# Redesigning a nanobody against an MGMT family protein

The target is an MGMT family protein from Desulfuromonadales.

Target sequence: MAEKKTGLLFQCIYTLVKQIPPGYVCSYGCLAQKVGCTARTVGFALSALPARNDVPWQRIVNSRGMISPRADGGRHQLQRDLLEIEGVCFDGTNRIDLIAHGWNFP

Starting nanobody, numbered sequentially along the chain: QVQLQESGGGLVQAGGSLRLSCAASGNIFNIYFMGWYRQAPGKERELVAGIFDDGRTVYADSVKGRFTISRDNAKNTVYLQMNSLKPEDTAVYYCAVVKTDDPSGREWYQYWGQGTQVTVSS

The predicted pose of the binder on its target:
Amino acid sequence: MAEKKTGLLFQCIYTLVKQIPPGYVCSYGCLAQKVGCTARTVGFALSALPARNDVPWQRIVNSRGMISPRADGGRHQLQRDLLEIEGVCFDGTNRIDLIAHGWNFP
Amino acid sequence: QVQLQESGGGLVQAGGSLRLSCAASGNIFNIYFMGWYRQAPGKERELVAGIFDDGRTVYADSVKGRFTISRDNAKNTVYLQMNSLKPEDTAVYYCAVVKTDDPSGREWYQYWGQGTQVTVSS
């Protein structure tokens, strides 16, 4: 079933994202490598999350340690706010230090 | 279009309490997150407390144990009980909501209130 295969891939992505603890982040590319997919596919999976979900989607950032631009401003701003409450620091160029905050999956 | 009406700000002495209210009206379906932000002069706006549609709450470390956020789901109103107030809590407090445009939750928008001044005198 085509839906079954897509659903399994997205579930793998969501399962790994759930393992990232507060105060840590992972890039789209790093997560994609762990899953065996592309960073674009990780982006699609996160954008497909329903409004009511338990996946800490805010902990996925780009390889520069930045929140990816989005067409709507609401999710972008909320992502920053949630990360800051979790103790993630942004520098003067809106970058997160991925050495300090990057998550290494076991 | 969402309208946010804040109330409850004012002047209070250190150690005192205030309760802020924020009522959301207009197109209020699919509100995912309601939060209180504050901005002191010369500082960036910061999230102080927030509540998700499933009841989970988040607090800035600087207010944990002193502030409590709660929500009346039927009225789409969020409250911030602020106890043990300190002069450093002095700021304009803004209510904000994050909601989606459609039932699938794929596009999210953020709406802001006008702000209410909280001044804590020593």
């Amino acid at each position: 079933m085509a839906e079954k295969k897509t659903g399994l891939l997205f579930q793998c992505i969501y399962t790994l994202v759930k393992q990232i603890p507060p105060g840590y982040v992972c890039s789209y590319g790093c997560l994609a490598q762990k899953v065996g997919c592309t960073a674009r596919t990780v982006g699609f999976a996160l954008s497909a999350l329903p409004a009511r979900n338990d996946v800490p989607w805010q902990r996925i950032v780009n390889s520069r340690g930045m929140i990816s631009p989005r067409a709507d401003g609401g999710r972008h701003q909320l992502q920053r706010d949630l990360l800051e409450i979790e103790g993630v620091c942004f520098d003067g160029t809106n970058r997160i230090d991925l050495i300090a905050h990057g998550w290494n999956f076991p | 279009q969402v309208q946010l009406q804040e109330s409850g700000g004012g002047l209070v002495q250190a150690g005192g309490s205030l309760r802020l209210s924020c009522a959301a009206s207009g197109n209020i379906f699919n509100i995912y997150f309601m939060g209180w932000y504050r901005q002191a002069p010369g500082k960036e706006r910061e999230l102080v407390a927030g509540i998700f549609d499933d009841g989970r709450t988040v607090y800035a470390d600087s207010v944990k144990g002193r502030f409590t956020i709660s929500r009346d789901n039927a009225k789409n109103t969020v409250y911030l009980q602020m106890n043990s107030l300190k002069p450093e809590d002095t700021a304009v407090y803004y209510c904000a909501v994050v909601k989606t445009d459609d039932p699938s939750g794929r596009e999210w928008y953020q709406y802001w209130g006008q702000g209410t001044q909280v001044t804590v005198s020593s």

Every structure and outcome here comes from comparing computed predictions, and none has been measured.

1. Q: If we introduce Tyr32→Lys and Trp108→Tyr, should we expect the binder to improve? A: No, expect a large decline. Binder Tyr32, in CDR1, rests against target Ala51 and Leu78, while Trp108, in CDR3, covers target Trp57, Arg75 and Leu78. The variant cannot be placed reliably on the target. Losing aromatic surface may be the reason, but the replacements cannot be judged separately. The starting sequence remains the working design.

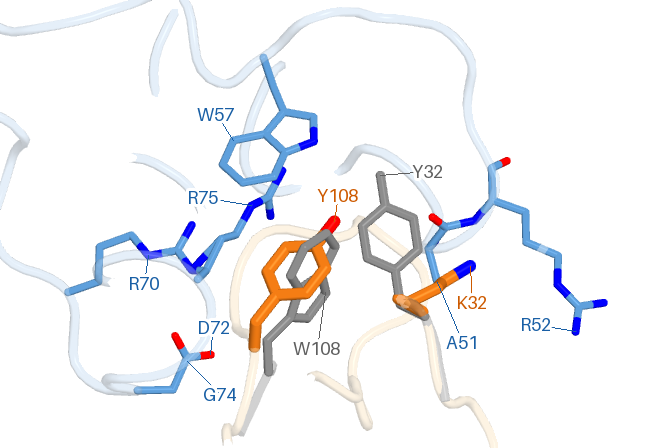
Tyr32→Lys and Trp108→Tyr are overlaid on the earlier pose near target Ala51, Trp57 and Arg75, with old side chains gray, new ones orange and target residues blue. These views use one predicted model apiece and draw its polar contacts as dashes; the text counts only contacts that most of the models share.

2. Q: True or false: Tyr32→Leu with Gln110→Trp would cost the binder some binding. A: False; it is predicted to gain binding. In CDR3, Gln110 contacts only target Gln77. The larger tryptophan also reaches target Gly74 and Leu78 and hydrogen-bonds to the Gly74 backbone. Binder Leu32 stays against target Ala51, although both this position and binder Val98 lose contact with Leu78. The new contacts suggest that tryptophan drives the gain, without proving it. Both replacements enter the working design.

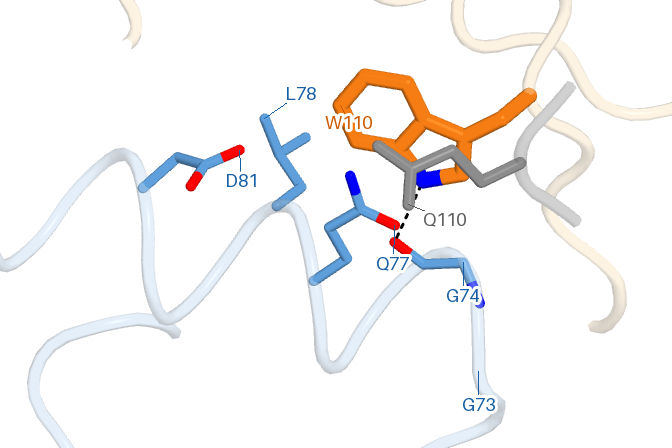
Gln110→Trp is shown beside target Gly74, Gln77 and Leu78.

3. Q: What consequence does Arg56→Pro have for binding? A: Predicted binding becomes much weaker. Binder Arg56, in CDR2, only grazes target Asn53, yet the variant has no dependable bound position. So faint a contact hardly explains the loss. Proline restricts the backbone and lacks an amide hydrogen, so it may distort the loop. Arg56 stays.

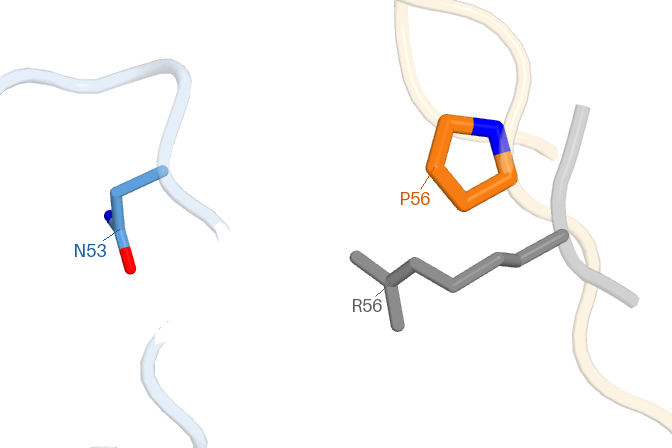
Arg56→Pro is shown beside target Asn53.

4. Q: Should we expect Asp54→Glu to improve the binder? A: Yes, a large improvement is expected. The aspartate in CDR2 has no consistent partner, whereas glutamate touches the target's own Asp54. Binder Phe33 also gains contact with target Leu82. Glutamate has the same charge and one more methylene, so reach may be what helps, though contact between two acidic residues is not an obvious benefit. Glu54 joins the working design.

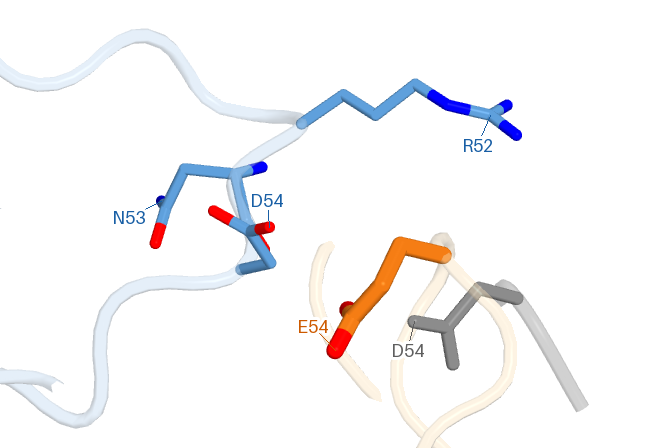
Binder Asp54→Glu appears with target Arg52, Asn53 and Asp54.

5. Q: True or false: Leu32→His with Asp53→Glu would weaken binding. A: False; predicted binding becomes much stronger. His32 lies against target Ala51, as leucine does. In CDR2, Glu53 gives up aspartate's salt bridge to target Arg52 but stays against that residue, forms a backbone hydrogen bond with it and reaches Ala51. Binder Arg56 now hydrogen-bonds to the backbone of target Asn53. A better-seated loop may outweigh the new approach of binder Arg71 to the like-charged target Arg52. Both replacements are carried forward, with their separate shares unknown.

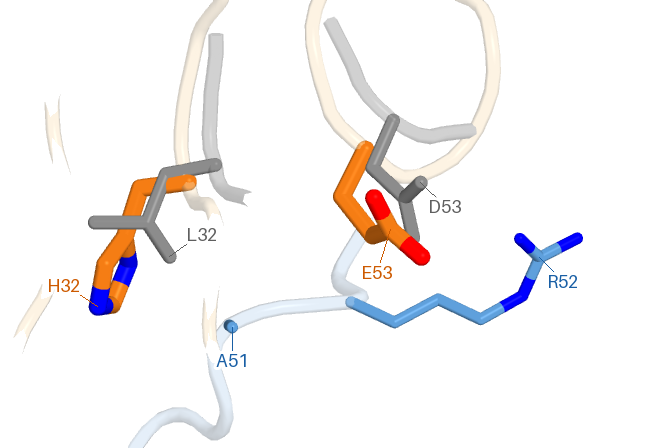
Leu32→His and Asp53→Glu appear with target Ala51 and Arg52.

6. Q: What do Phe52→Leu and Glu107→Leu do to binding? A: It becomes much weaker in the prediction. Leu52, in CDR2, keeps phenylalanine's contact with target Leu82, and Leu107, in CDR3, settles against target Asp72, which glutamate only brushes. The losses lie elsewhere: binder His32 leaves target Ala51, binder Phe33 leaves Leu82, and binder Arg56 loses its hydrogen bond and nears the positive target Arg59. Either replacement could be unsettling the interface, and neither is kept.

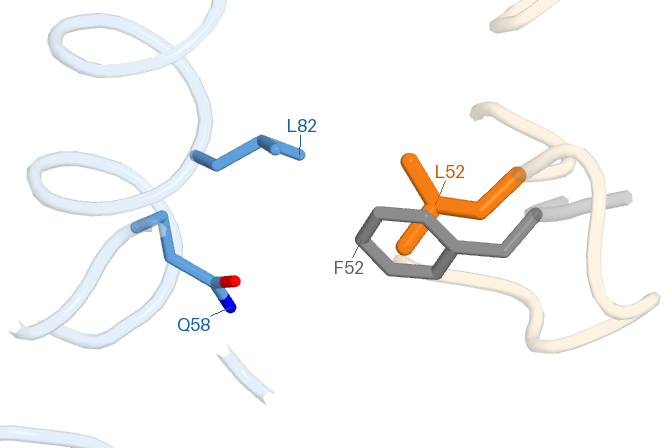
Phe52→Leu is drawn with target Gln58 and Leu82.

7. Q: If we introduce Glu53→Asn and Trp108→Tyr, should the binder improve? A: No, expect no meaningful change. Asn53 preserves the contacts with target Ala51 and Arg52, including the backbone hydrogen bond, so a negative charge seems unnecessary here. Tyr108 loses target Trp57 but still covers Gly74, Arg75 and Leu78. This tolerance casts suspicion on Lys32 in the first variant, although the surrounding sequence differs. The working design is unchanged.

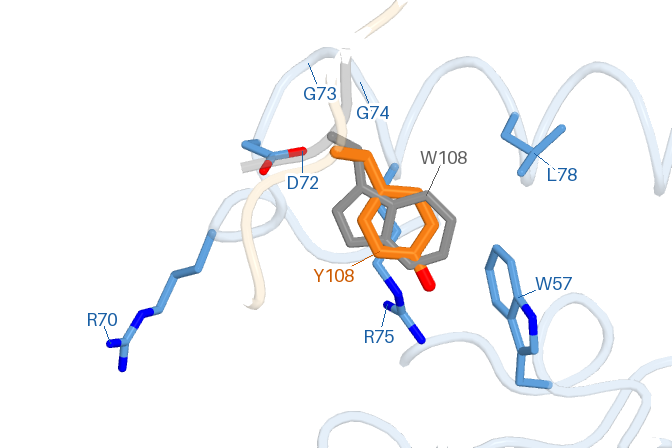
Trp108→Tyr is drawn with target Trp57, Gly74, Arg75 and Leu78.

8. Q: True or false: Phe52→Val would cost the binder some binding. A: True, a loss is predicted. Valine still touches target Leu82, but binder Phe33 no longer does. Binder Glu53 also leaves target Arg52 and hydrogen-bonds to target Asn53 and Trp57 instead. The phenyl ring may brace its neighbors in a way that a small, branched side chain cannot. Phe52 stays.

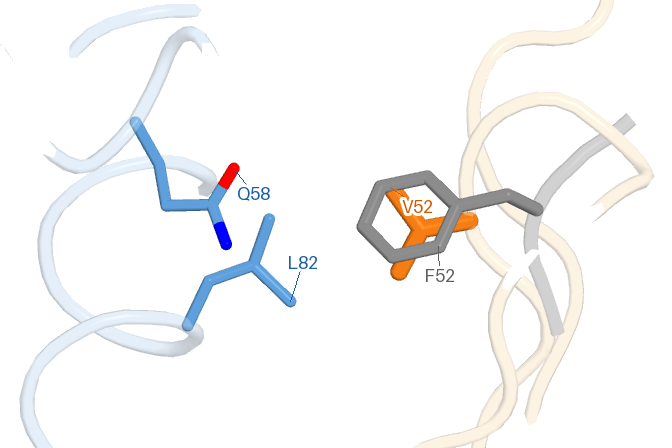
Phe52→Val is shown near target Gln58 and Leu82.

9. Q: What consequence do Phe52→Lys and Arg106→Tyr have? A: Computed binding becomes much weaker. Lys52 gives up target Leu82 and merely skims Gln58. In CDR3, Arg106 has no regular partner, and tyrosine only grazes target Asp72. The binder shifts, parting its Glu54 from target Arg52 and its Arg56 from target Asn53 and Asp54. A charge facing leucine is a plausible cause, though it is not tested alone. Both replacements are dropped.

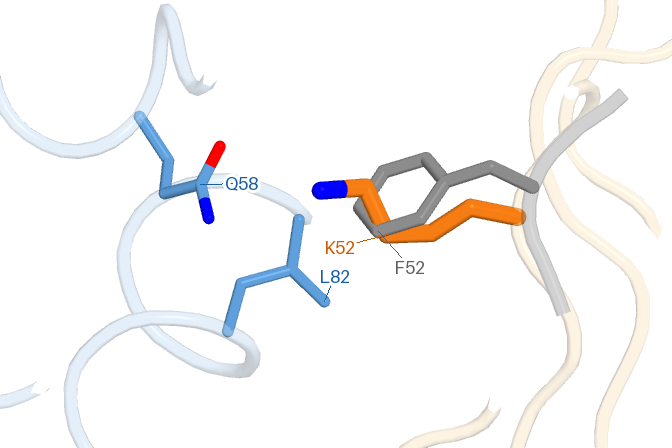
Phe52→Lys appears near target Gln58 and Leu82.

10. Q: Should we expect an improvement from Trp108→Tyr with Trp110→His? A: No, expect a large decline. Tyr108 retains only target Arg75, losing Trp57, Gly74 and Leu78. His110 keeps target Gln77 and Leu78 but loses Gly74 and the hydrogen bond to it. Since Tyr108 is tolerated in variant 7, the likelier problem is His110, or shrinking both rings together. The working design keeps both tryptophans.

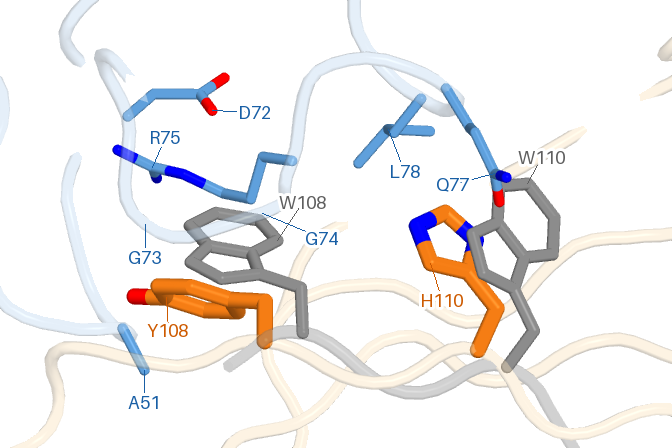
Trp108→Tyr and Trp110→His are shown with target Gly74, Arg75, Gln77 and Leu78.

11. Q: True or false: Phe52→Leu with Glu54→Gln would reduce binding. A: True, and the predicted loss is large. Leu52 still meets target Leu82. Gln54 lies along target Arg52, Asn53 and Asp54, as glutamate now does, and adds a hydrogen bond to the Arg52 backbone. However, binder Glu53 and Arg56 lose their hydrogen bonds to that loop, and Arg56 instead forms a salt bridge with target Glu86, close to the like-charged Arg59. The echo of variant 6 points toward Leu52 without isolating it. Neither replacement is kept.

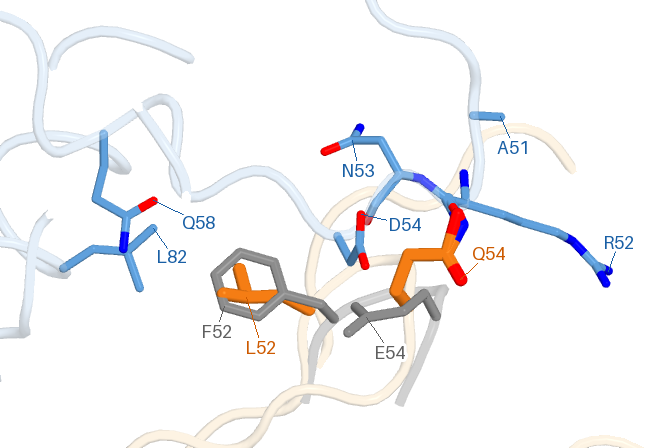
Phe52→Leu and Glu54→Gln are drawn with target Arg52, Asn53, Asp54 and Leu82.

12. Q: How do Phe33→Leu and Tyr59→Trp affect binding? A: Modelled binding becomes much weaker. Phe33, in CDR1, spans target Leu78 and Leu82, a helical turn apart, whereas leucine holds only Leu78. Position 59, in CDR2, hardly reaches target Ile85 with either ring, and binder Glu53 loses target Ala51. Poorer coverage of the leucines probably contributes. The variant is set aside.

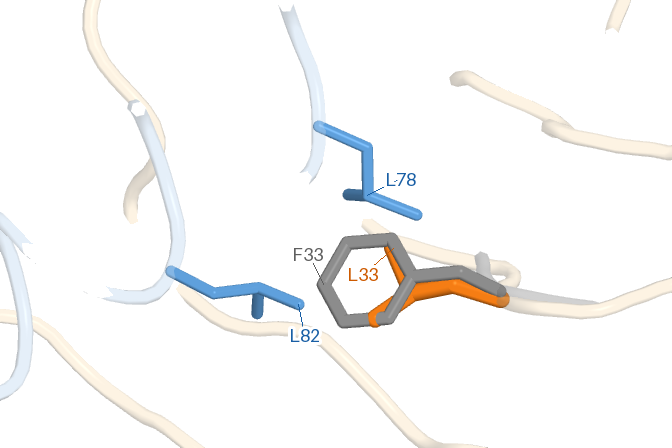
Phe33→Leu is shown beside target Leu78 and Leu82.

13. Q: If we introduce Phe33→Leu alone, should the binder improve? A: No, expect a decline. Leucine makes only glancing contact with target Leu78 and Leu82, suggesting that hydrophobicity is not enough without the ring's reach. The drop is smaller than in variant 12, so Trp59 may add a cost there. Phe33 stays.

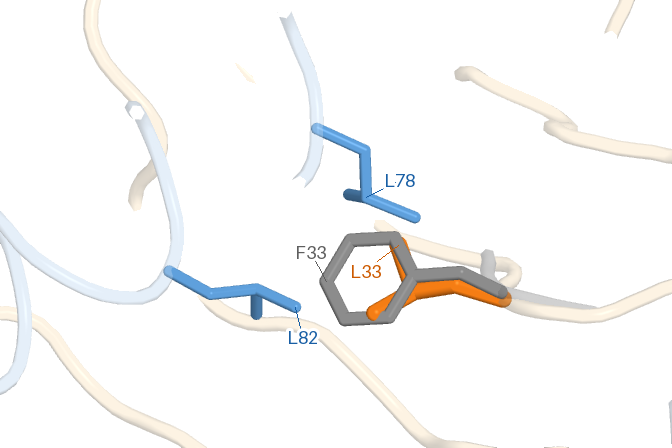
The single replacement Phe33→Leu appears with target Leu78 and Leu82.

14. Q: True or false: Phe33→Tyr would cost the binder some binding. A: True, a large loss is predicted. Tyrosine keeps target Leu78 but loses Leu82, and binder framework residue Tyr37 stops packing against target Asp81. The only addition is a hydroxyl, which may be too bulky or too polar for this oily patch. The working design keeps phenylalanine.

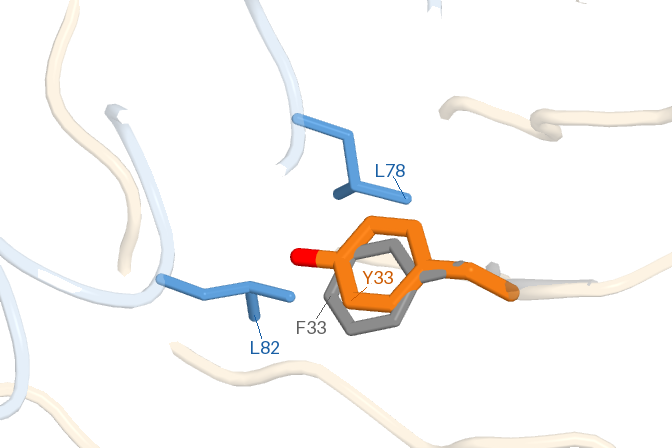
Phe33→Tyr is drawn beside target Leu78 and Leu82.

15. Q: What consequence does Trp110→Leu have? A: Predicted binding becomes much weaker. Leucine holds target Gln77 but loses Gly74 and Leu78, and binder Trp108 also slips off Gly74. A new salt bridge from binder Glu53 to target Arg52 and contact between binder Val58 and target Leu82 do not compensate. Glutamine, histidine and leucine all miss the Gly74 hydrogen bond, suggesting that tryptophan offers both breadth and a well-placed donor. Trp110 stays.

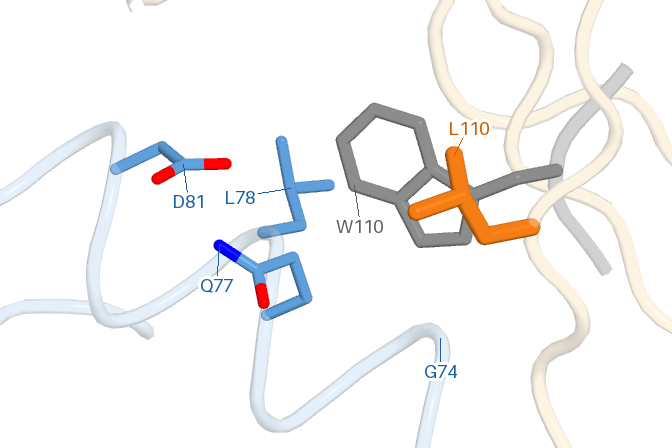
Trp110→Leu appears with target Gly74, Gln77 and Leu78.

16. Q: Should we expect Arg56→His to improve the binder? A: No, expect a decline. Arginine hydrogen-bonds to the backbone of target Asn53 and lies against target Asp54, while histidine makes no lasting contact. Shorter and mostly uncharged, it probably cannot bridge the gap. Arg56 is retained.

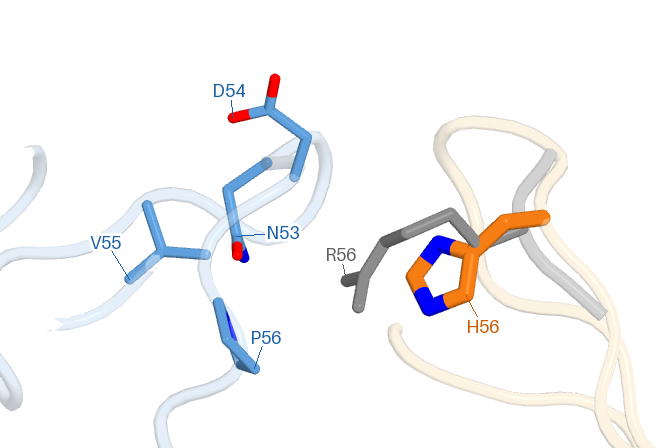
Arg56→His is shown near target Asn53 and Asp54.

17. Q: True or false: Phe33→Pro with Phe52→Tyr would weaken binding. A: True, predicted binding falls sharply. Both phenylalanines contact target Leu82, with Phe33 also covering Leu78, and the variant has no trustworthy placement from which to read new contacts. Proline may bend CDR1, and tyrosine's hydroxyl may sit poorly beside leucine, but neither effect is isolated. The variant is not kept.

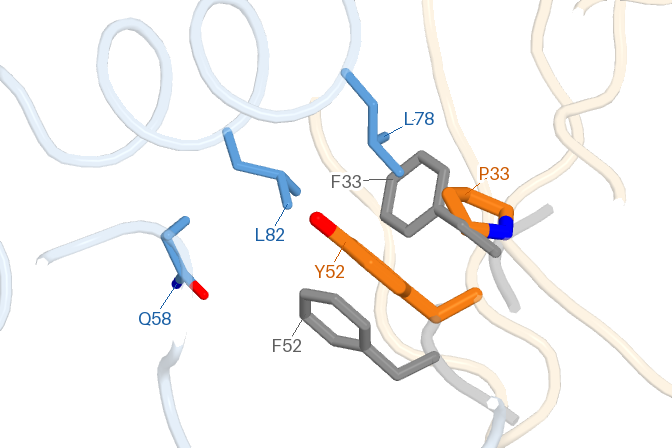
Phe33→Pro and Phe52→Tyr are drawn with target Gln58, Leu78 and Leu82.

The best design overall is variant 5, which carries Tyr32→His, Asp53→Glu, Asp54→Glu and Gln110→Trp relative to the start and is predicted to bind far better.

Final sequence: QVQLQESGGGLVQAGGSLRLSCAASGNIFNIHFMGWYRQAPGKERELVAGIFEEGRTVYADSVKGRFTISRDNAKNTVYLQMNSLKPEDTAVYYCAVVKTDDPSGREWYWYWGQGTQVTVSS

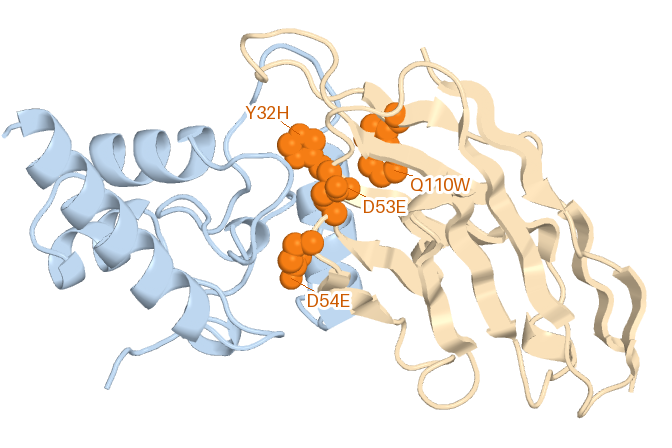
The final complex shows the target in pale blue and the binder in pale orange, with side chains that differ from the start as orange spheres.

Against this target, the predictions favor aromatic coverage of the helix bearing Leu78 and Leu82. Phenylalanine is preferred at binder positions 33 and 52, while binder Tyr37, Leu47, Val58 and Ala60 extend the interface over target Asp81 and Ile85. Binder position 110 favors tryptophan, which reaches target Leu78 and the Gly74 backbone. With it in place, position 108 appears to accept tryptophan or tyrosine.

Along the target loop from Ala51 to Asp54, the predictions favor polar residues and hydrogen bonds involving the backbone. On the binder, that means glutamate rather than aspartate at 54, arginine at 56, and glutamate or perhaps asparagine at 53, alongside His32. They argue against shrinking Phe33, Phe52 or Trp110, adding a hydroxyl at 33, or putting proline or histidine at 56. Lysine at 32 or 52 also looks unfavorable, although each appears only alongside another replacement.